Engineer: How does a binder hold a site that mixes exposed backbone, hydrophobic side chains and charges of both signs? The target is a carbohydrate deacetylase, and the binder is a nanobody.

Target: MIKLIVNADDFGLTEGTNYGIIDGHINGLVNSTTMMMNMPGTEHAVHLAKEYKTLGVGVHLVLTAGKPLLGDVPSLVSSDGLFHKQSVVWEGKVNPEEVEREWTAQIEKFLSYGLKPTHLDSHHHVHGLPILHDVLERLAATYNVPIRRCEEERAVRPFSDLFYSDFYADGVTEDYFVKLKERVQGEQTVEIMVHPAYIDPELVKRSSYVMDRVKELRILTESELPEGIELVKF

Starting nanobody: QLQLVESGGGLVQAGGSMRLSCAASGFTFLLAMGWHRQAPGKQRELVAKIVDDLTYYDDSVKGRFTISRDNTKNTVYLQMNSLKVEDTAVYYCAASESFADEEPDYWGQGTQVTVSS

Predicted structure:
């Protein structure tokens, strides 16, 4: 029996994203999500998380979109006060002590709403950079939660045995979940990263991955799991 | 050589119209293109953006400005109608090749738009 986690990233990004994630949970395969704490839809996402308690909710740590929660993290921002884009972060020029402070603030904000995180991951998977992976491991130990598994790093306490990020853009196919049995051997927990949404103007403003999110939502709500695969319950 | 080149700026009277163009060269495909502007003493701000066939407009320009895109020429346009003095700024073309964040990957050199009363 394969144990499946379908994690919708970017909970909190916009209200349209939030509603798409909830629809994917109620009517589809989405059983897990991770919340961004610095976005215009964050408080709306908090409200939905409290209403739909069967949805597992973790923290989606942010370093590459919007503004930091902290005012004094100069290595994390460009001159306009916004987080650096992905390419700059991947160059490794951010201060890991400032990352730890900022990500701590994001986790603490999540906790301040009375929520308990199921796990941690990061927006744009930046914890795949080794110095940021080390920061995430320390935070996971501090808050006693698992983390999303990286391809080349071994998590001390992983959220799943396997992690696939290829349900994305051209990889969003109608038979994705049927074919999952061919990829997984034995009884393992598998996390699939997904990005379903309804589109709103704020999403168009904030992301270049827009129409494909609607395709993801359609497939996630129309797909049926084959025998031998079951959703993890939270 | 990857380049974004703006054209069409200049002087126009309040209430008038102007069309900006931005030609992208050296790119295979651009997921997002848009226009930002920077008025004297202010930070650069997003004016309009097109992603796939979806558009976004800043509230200050909704109903007056229209962004459009010609994929065969790899060119984005900004039609600006009912221009106001406060629209005076340097207008920059911006583009993203992949699933970029809020920050564009590429910028043009900018074109001055001056709206006189």
């Amino acid at each position: 029996m394969i144990k499946l986690i379908v994690n919708a990233d970017d909970f909190g990004l916009t209200e349209g994203t939030n509603y798409g994630i909830i629809d994917g949970h109620i009517n589809g395969l989405v059983n897990s999500t991770t919340m961004m704490m610095n976005m215009p839809g964050t408080e709306h996402a908090v409200h939905l998380a409290k209403e739909y308690k069967t949805l597992g909710v973790g923290v989606h740590l942010v370093l590459t979109a919007g503004k930091p929660l902290l005012g004094d993290v100069p290595s994390l921002v460009s001159s306009d006060g916004l987080f650096h884009k992905q390419s700059v972060v991947w160059e490794g020029k951010v201060n890991p002590e400032e990352v730890e402070r900022e990500w701590t603030a994001q986790i603490e904000k999540f906790l301040s709403y009375g929520l308990k995180p199921t796990h941690l991951d990061s927006h744009h998977h930046v914890h795949g950079l080794p110095i940021l992976h080390d920061v995430l491991e320390r935070l996971a130990a501090t808050y006693n939660v698992p983390i999303r598994r990286c391809e080349e790093e071994r998590a001390v306490r992983p959220f799943s045995d396997l992690f696939y990020s290829d349900f994305y853009a051209d990889g969003v196919t109608e038979d994705y979940f049927v074919k999952l049995k061919e990829r997984v051997q034995g009884e393992q927990t598998v996390e699939i990263m997904v990005h379903p949404a309804y589109i709103d103007p704020e999403l168009v403003k904030r992301s270049s991955y827009v129409m494909d999110r609607v395709k993801e939502l359609r497939i996630l709500t129309e797909s049926e799991l084959p025998e031998g695969i079951e959703l993890v319950k939270f | 050589q990857l380049q974004l080149v703006e054209s069409g700026g200049g002087l126009v009277q309040a209430g008038g119209s102007m069309r900006l163009s931005c030609a992208a060269s050296g790119f295979t495909f651009l997921l997002a293109m848009g226009w930002h502007r920077q008025a004297p003493g202010k930070q650069r701000e997003l004016v309009a953006k097109i992603v796939d066939d979806l558009t976004y407009y800043d509230d200050s320009v909704k109903g007056r400005f229209t962004i459009s895109r010609d994929n065969t020429k790899n060119t984005v346009y900004l039609q600006m109608n009912s221009l106001k003095v406060e629209d005076t700024a340097v207008y920059y073309c911006a583009a993203s090749e992949s699933f970029a964040d809020e920050e564009p990957d590429y910028w043009g050199q900018g074109t001055q738009v001056t709206v006189s009363s």

Analyst: All structures here are modeled, and every statement about binding is a prediction drawn from them, not a measurement. Numbering runs sequentially along each chain, with no antibody scheme. Initially, the nanobody's CDR2 loop lies against the target between Ile199 and Met211, while CDR3 reaches target residues including Lys85, Tyr168 and Arg206.

Engineer: What does changing serine 96 to isoleucine in CDR3 do?

Analyst: Predicted affinity increases, making this mutant the running best. Both side chains only graze target Ser208, so direct contact does not explain the gain. Binder Asp101 adds a backbone hydrogen bond to Ser208, which suggests that the bulkier, branched residue helps position the loop.

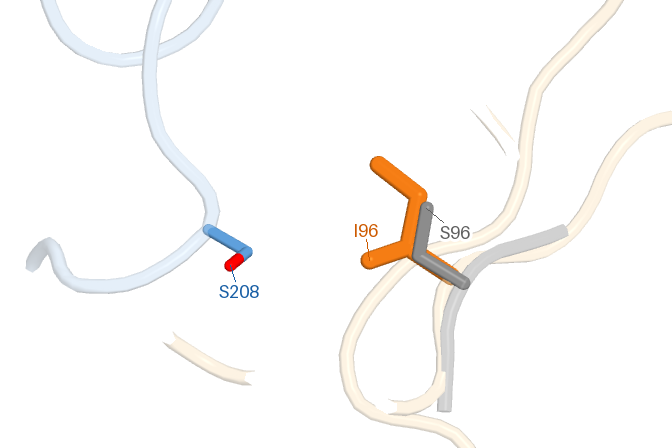
Serine 96 to isoleucine beside target Ser208, with the old side chain gray, the new one orange and target residues blue. Only one of the repeated predictions is pictured each time, with dashes for its possible hydrogen bonds; some don't hold up in repeat predictions, and the text doesn't count them.

Engineer: And aspartate 52 to arginine, in CDR2?

Analyst: Predicted affinity decreases sharply. Aspartate rests against target Met211 and hydrogen bonds to its backbone, whereas arginine finds no lasting contact. A short carboxylate can accept a hydrogen bond from a backbone amide, a job that a long, positive donor probably cannot take over. Asp52 stays.

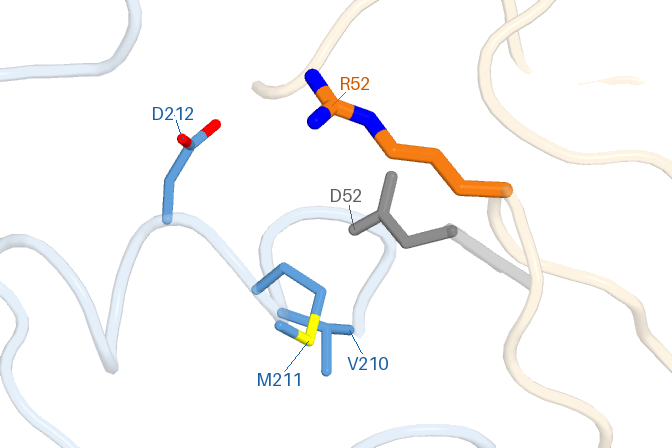
Aspartate 52 to arginine, with target Val210, Met211 and Asp212.

Engineer: What about leucine 54 to proline together with aspartate 101 to asparagine?

Analyst: The pair brings a large decrease in predicted affinity. In the running best, Leu54 in CDR2 packs against target Ile199, Val204 and Met211, while Asp101 in CDR3 hydrogen bonds to target Gln86 and Ser208. The mutant cannot be placed reliably, so its contacts are unknown. Proline could cost packing and distort the loop, but the two mutations cannot be judged separately.

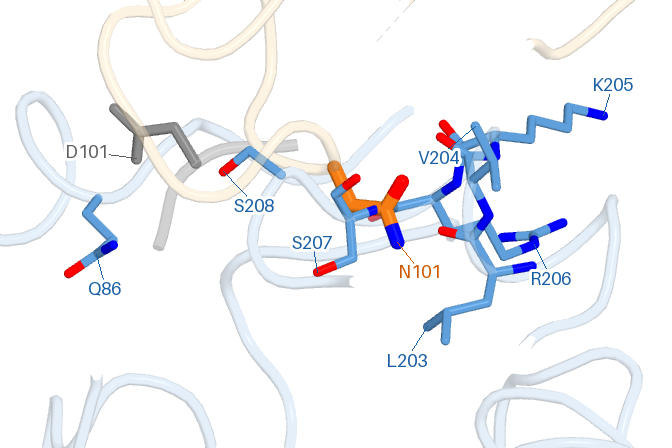
Aspartate 101 to asparagine, overlaid on the earlier pose near target Gln86 and Ser208.

Engineer: Suppose CDR2 takes both lysine 49 to phenylalanine and aspartate 52 to leucine.

Analyst: Predicted affinity decreases steeply. Lys49 hydrogen bonds to the target backbone at Val204 and Lys205, as Asp52 does at Met211. Neither hydrophobic replacement can form such bonds with its side chain. That is a plausible cause, although this mutant has no dependable pose to confirm it.

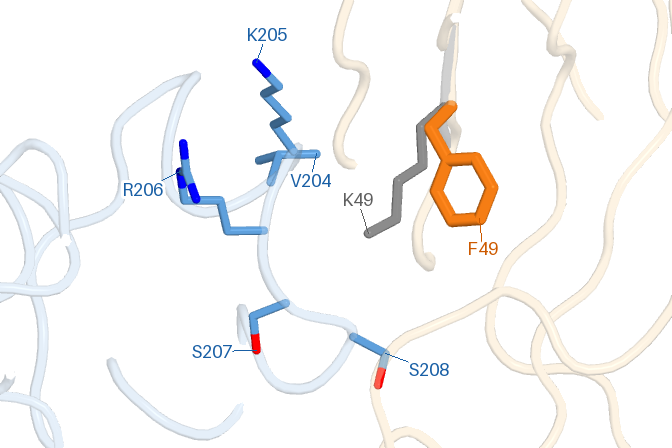
Lysine 49 to phenylalanine, overlaid on the earlier pose beside target Val204 through Ser208.

Engineer: How does aspartate 52 to arginine fare alongside alanine 100 to valine?

Analyst: There is a large decrease in predicted affinity, and the binding geometry is uncertain. Ala100, in CDR3, makes a backbone hydrogen bond to target His124 in the running best. Since the arginine is very costly alone, this mutant says little about valine, except that it offers no rescue.

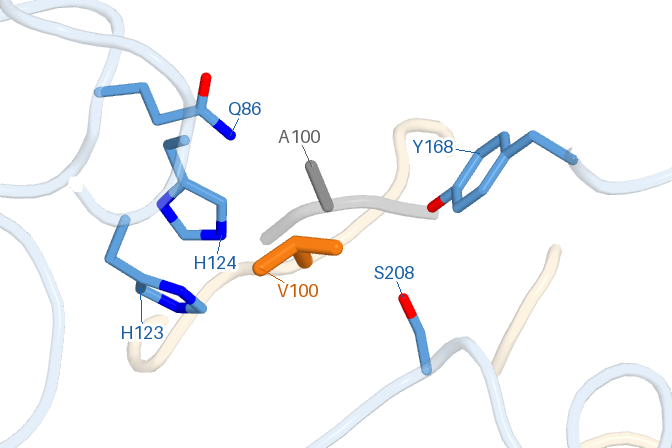
Alanine 100 to valine, overlaid on the earlier pose near target Gln86, His124 and Tyr168.

Engineer: Within CDR3, what comes of phenylalanine 99 to lysine with alanine 100 to serine?

Analyst: Together they increase predicted affinity, and both join Ile96 in the running best. Like phenylalanine, Lys99 lies against target Tyr168 and Ala169, but it also contacts Tyr209 and forms a salt bridge with Asp212. Its backbone hydrogen bond moves from target Ser208 to Tyr168. Ser100 keeps the bond to target His124 and adds backbone and side-chain bonds to target Gln86.

Elsewhere, binder Glu102 gains a hydrogen bond to target His123, while binder Asp105 loses its salt bridge with target Lys85. The added polar contacts may explain the gain, but neither mutation can take sole credit.

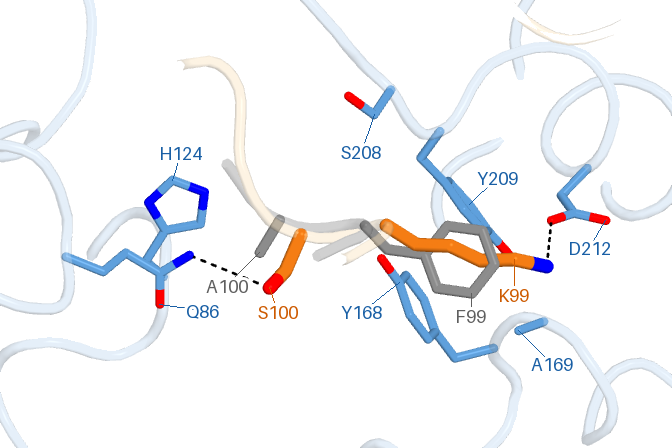
Phenylalanine 99 to lysine and alanine 100 to serine, with target Gln86, His124, Tyr168 and Asp212.

Engineer: What happens in CDR1 with leucine 31 to alanine?

Analyst: Predicted affinity increases, so Ala31 is carried forward. Leucine has no persistent target contact, and alanine only brushes target Ser208. Binder Glu102 now packs against target His124, and binder Asp105 regains its salt bridge. Meanwhile, packing is lost between binder Gln43 and target Asp80, and between binder Lys99 and target Tyr168 and Ala169. The benefit seems indirect, perhaps because a smaller side chain lets CDR3 settle differently.

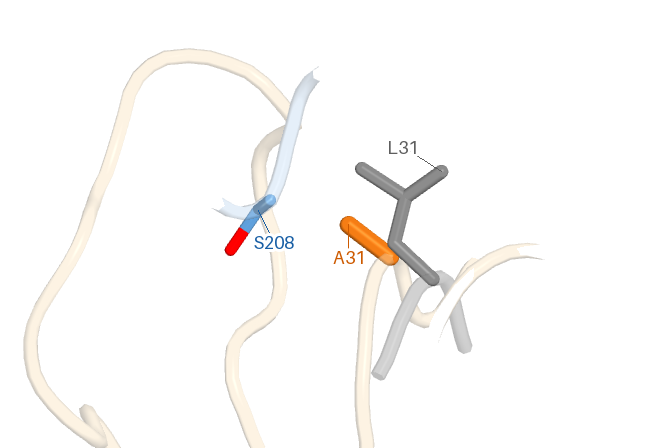
Leucine 31 to alanine, near target Ser208.

Engineer: And aspartate 105 to serine, in CDR3?

Analyst: Predicted affinity holds about level, and the running best keeps aspartate. The salt bridge with target Lys85 gives way to a glancing contact. Ion pairs often contribute little when water competes for both partners, which may apply here.

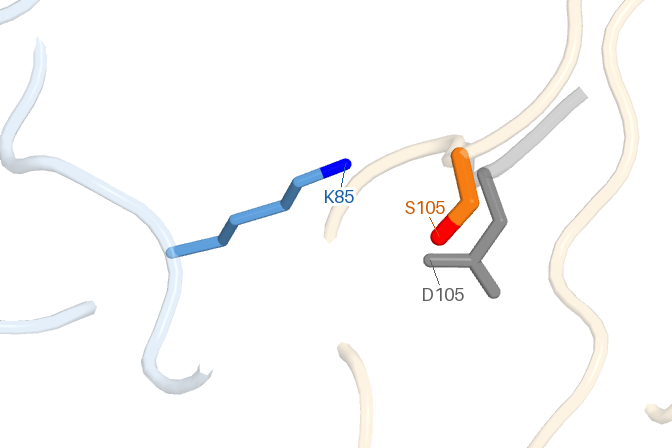
Aspartate 105 to serine, beside target Lys85.

Engineer: What does lysine 99 to isoleucine give?

Analyst: It leaves predicted affinity essentially unchanged, so Lys99 remains. Isoleucine gives up the salt bridge with target Asp212, keeps the packing against Tyr209 and adds contact with Tyr168. Hydrophobic contact with these tyrosines may compensate for the missing charge pair.

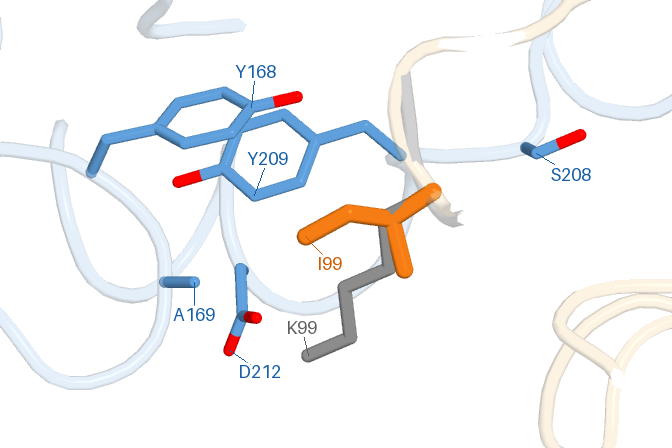
Lysine 99 to isoleucine, among target Tyr168, Tyr209 and Asp212.

Engineer: How about its neighbor, serine 100 to asparagine?

Analyst: There is no appreciable change in predicted affinity, and serine is retained. Both residues make backbone hydrogen bonds to target Gln86 and His124. Asparagine also touches target Tyr168 and hydrogen bonds to it, but the cost of stripping water from its amide may cancel that benefit.

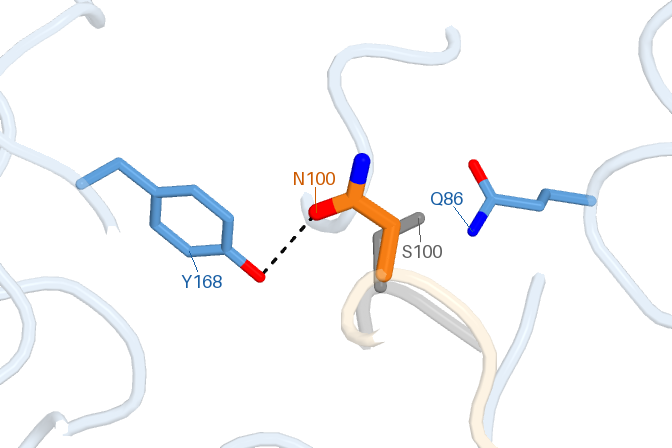
Serine 100 to asparagine, with target Gln86 and Tyr168.

Engineer: Take aspartate 52 to methionine plus leucine 54 to valine.

Analyst: Predicted affinity decreases greatly. Met52 loses aspartate's hold on target Met211, and the shorter Val54 reaches only Val204 of the target's Ile199, Val204 and Met211 patch. New contacts appear, including binder Leu46 against target Lys205 and binder Ile96 against target Ser208, but they apparently cannot compensate. Either mutation, or both, could be responsible.

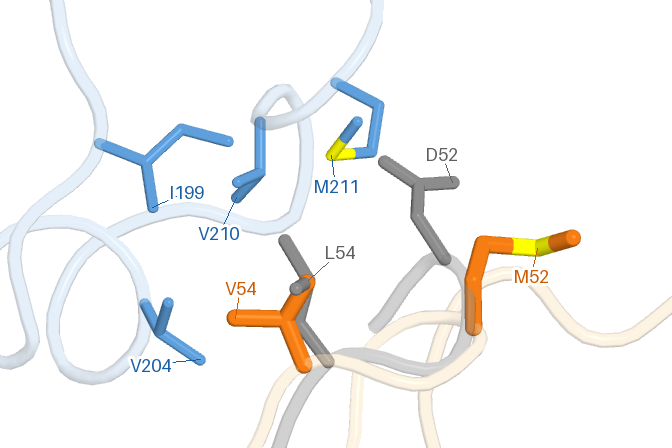
Aspartate 52 to methionine and leucine 54 to valine, with target Ile199, Val204, Val210 and Met211.

Engineer: What follows from tyrosine 56 to histidine with aspartate 101 to threonine?

Analyst: A large decrease in predicted affinity follows. In CDR2, Tyr56 covers target Val204 and Lys205, whereas the smaller histidine meets only Lys205. Thr101 preserves the backbone bond to target Ser208 but lacks the hydrogen bond to target Gln86. Binder Lys49, Glu102 and Asp105 also lose contacts, though Lys99 gains a backbone bond. The damage appears spread over both loops and cannot be assigned to one mutation.

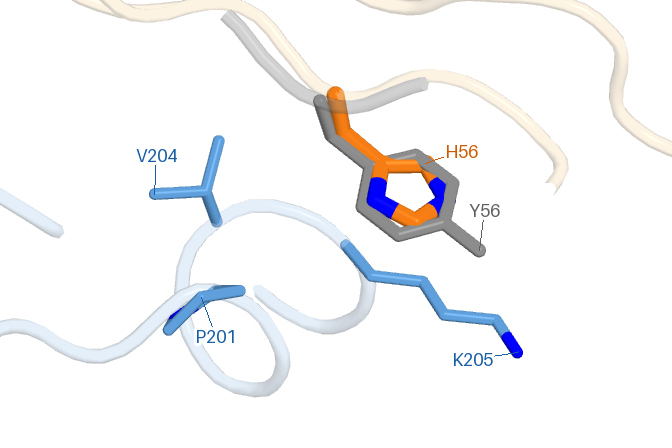
Tyrosine 56 to histidine, beside target Pro201, Val204 and Lys205.

Engineer: And lysine 99 to glycine?

Analyst: That decreases predicted affinity. Glycine makes a backbone hydrogen bond to target Tyr168, but loses both the packing against Tyr209 and the salt bridge with Asp212. Binder Glu102 also stops packing against target His124. Because isoleucine is tolerated without a charge, lost packing or extra loop flexibility is a likelier cause than lost charge alone.

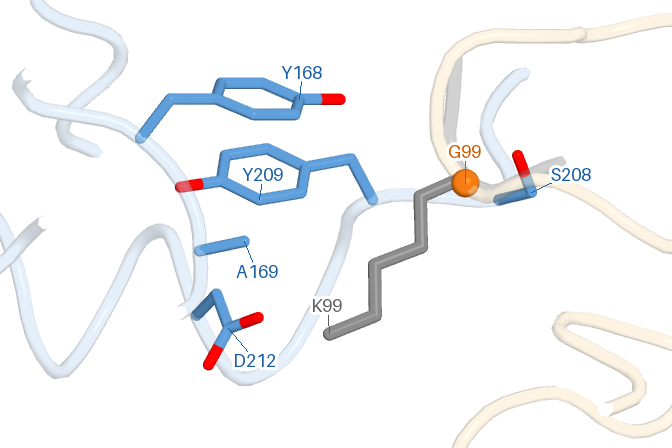
Lysine 99 to glycine, with target Tyr168, Tyr209 and Asp212.

Engineer: What is the effect of lysine 49 to histidine?

Analyst: Predicted affinity decreases. In the running best, lysine hydrogen bonds to the target backbone at Val204, Lys205 and Ser207, and histidine retains only the Val204 bond. A flexible chain ending in an ammonium group can serve several carbonyls, which a short ring probably cannot. Binder Asp105 also loses its salt bridge, and new CDR3 contacts with target Ser208 do not appear to make up the difference.

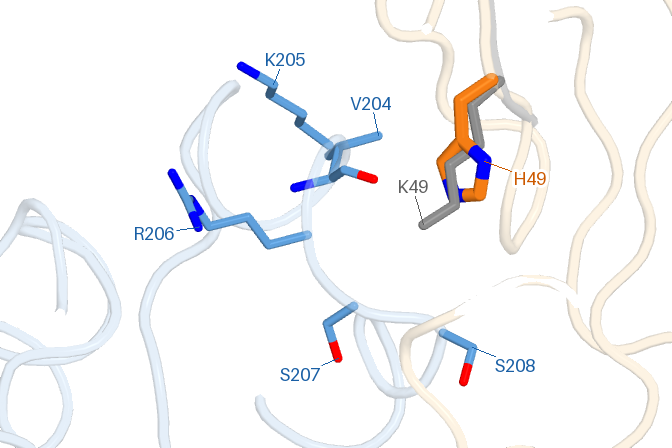
Lysine 49 to histidine, alongside target Val204 through Ser208.

Engineer: How does glutamate 103 to leucine do, in CDR3?

Analyst: Predicted affinity stays much the same, and the mutation is not kept. Glutamate has no stable target partner, while leucine leans against target Lys85. That contact may be too peripheral to matter.

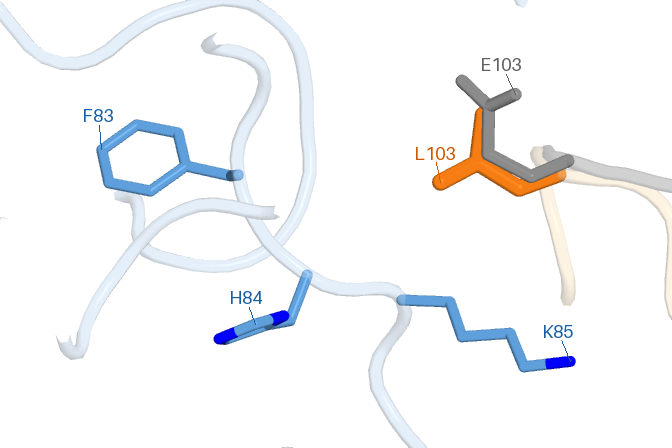
Glutamate 103 to leucine, near target Phe83, His84 and Lys85.

Engineer: Which design is best overall?

Analyst: It combines leucine 31 to alanine, serine 96 to isoleucine, phenylalanine 99 to lysine and alanine 100 to serine. Its predicted affinity is far above that of the starting nanobody, and its interface is modeled with confidence.

Final nanobody: QLQLVESGGGLVQAGGSMRLSCAASGFTFLAAMGWHRQAPGKQRELVAKIVDDLTYYDDSVKGRFTISRDNTKNTVYLQMNSLKVEDTAVYYCAAIESKSDEEPDYWGQGTQVTVSS

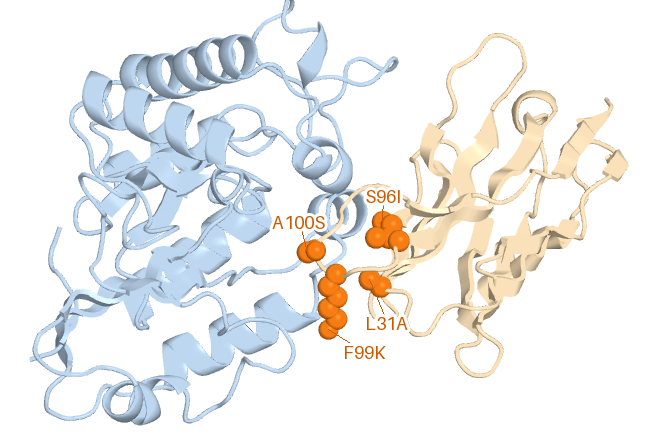
The whole final complex, with the target pale blue, the binder pale orange and side chains that differ from the start as orange spheres.

Engineer: So what does this target want from a binder?

Analyst: In CDR2, the predictions favor side chains that hydrogen bond to exposed target backbone: a long donor at Lys49 and a short acceptor at Asp52. Beside them, binder Val51, Leu54 and Tyr56 supply hydrophobic and aromatic cover for the surface around target Val204 and Val210.

In CDR3, they favor a side chain at 99 that can pack against target Tyr209, charged or not, and serine or asparagine at 100. Binder Asp101 and Glu102 engage target Gln86, His123 and His124. A small residue at binder position 31 and isoleucine at 96 seem to help indirectly, while 103 and 105 tolerate the replacements seen here.

The predictions argue against arginine at 52, histidine at 49 and glycine at 99. Hydrophobic replacements at 49 or 52, smaller residues at 54 or 56, and loss of Asp101 also look risky, though that evidence comes only from paired mutations.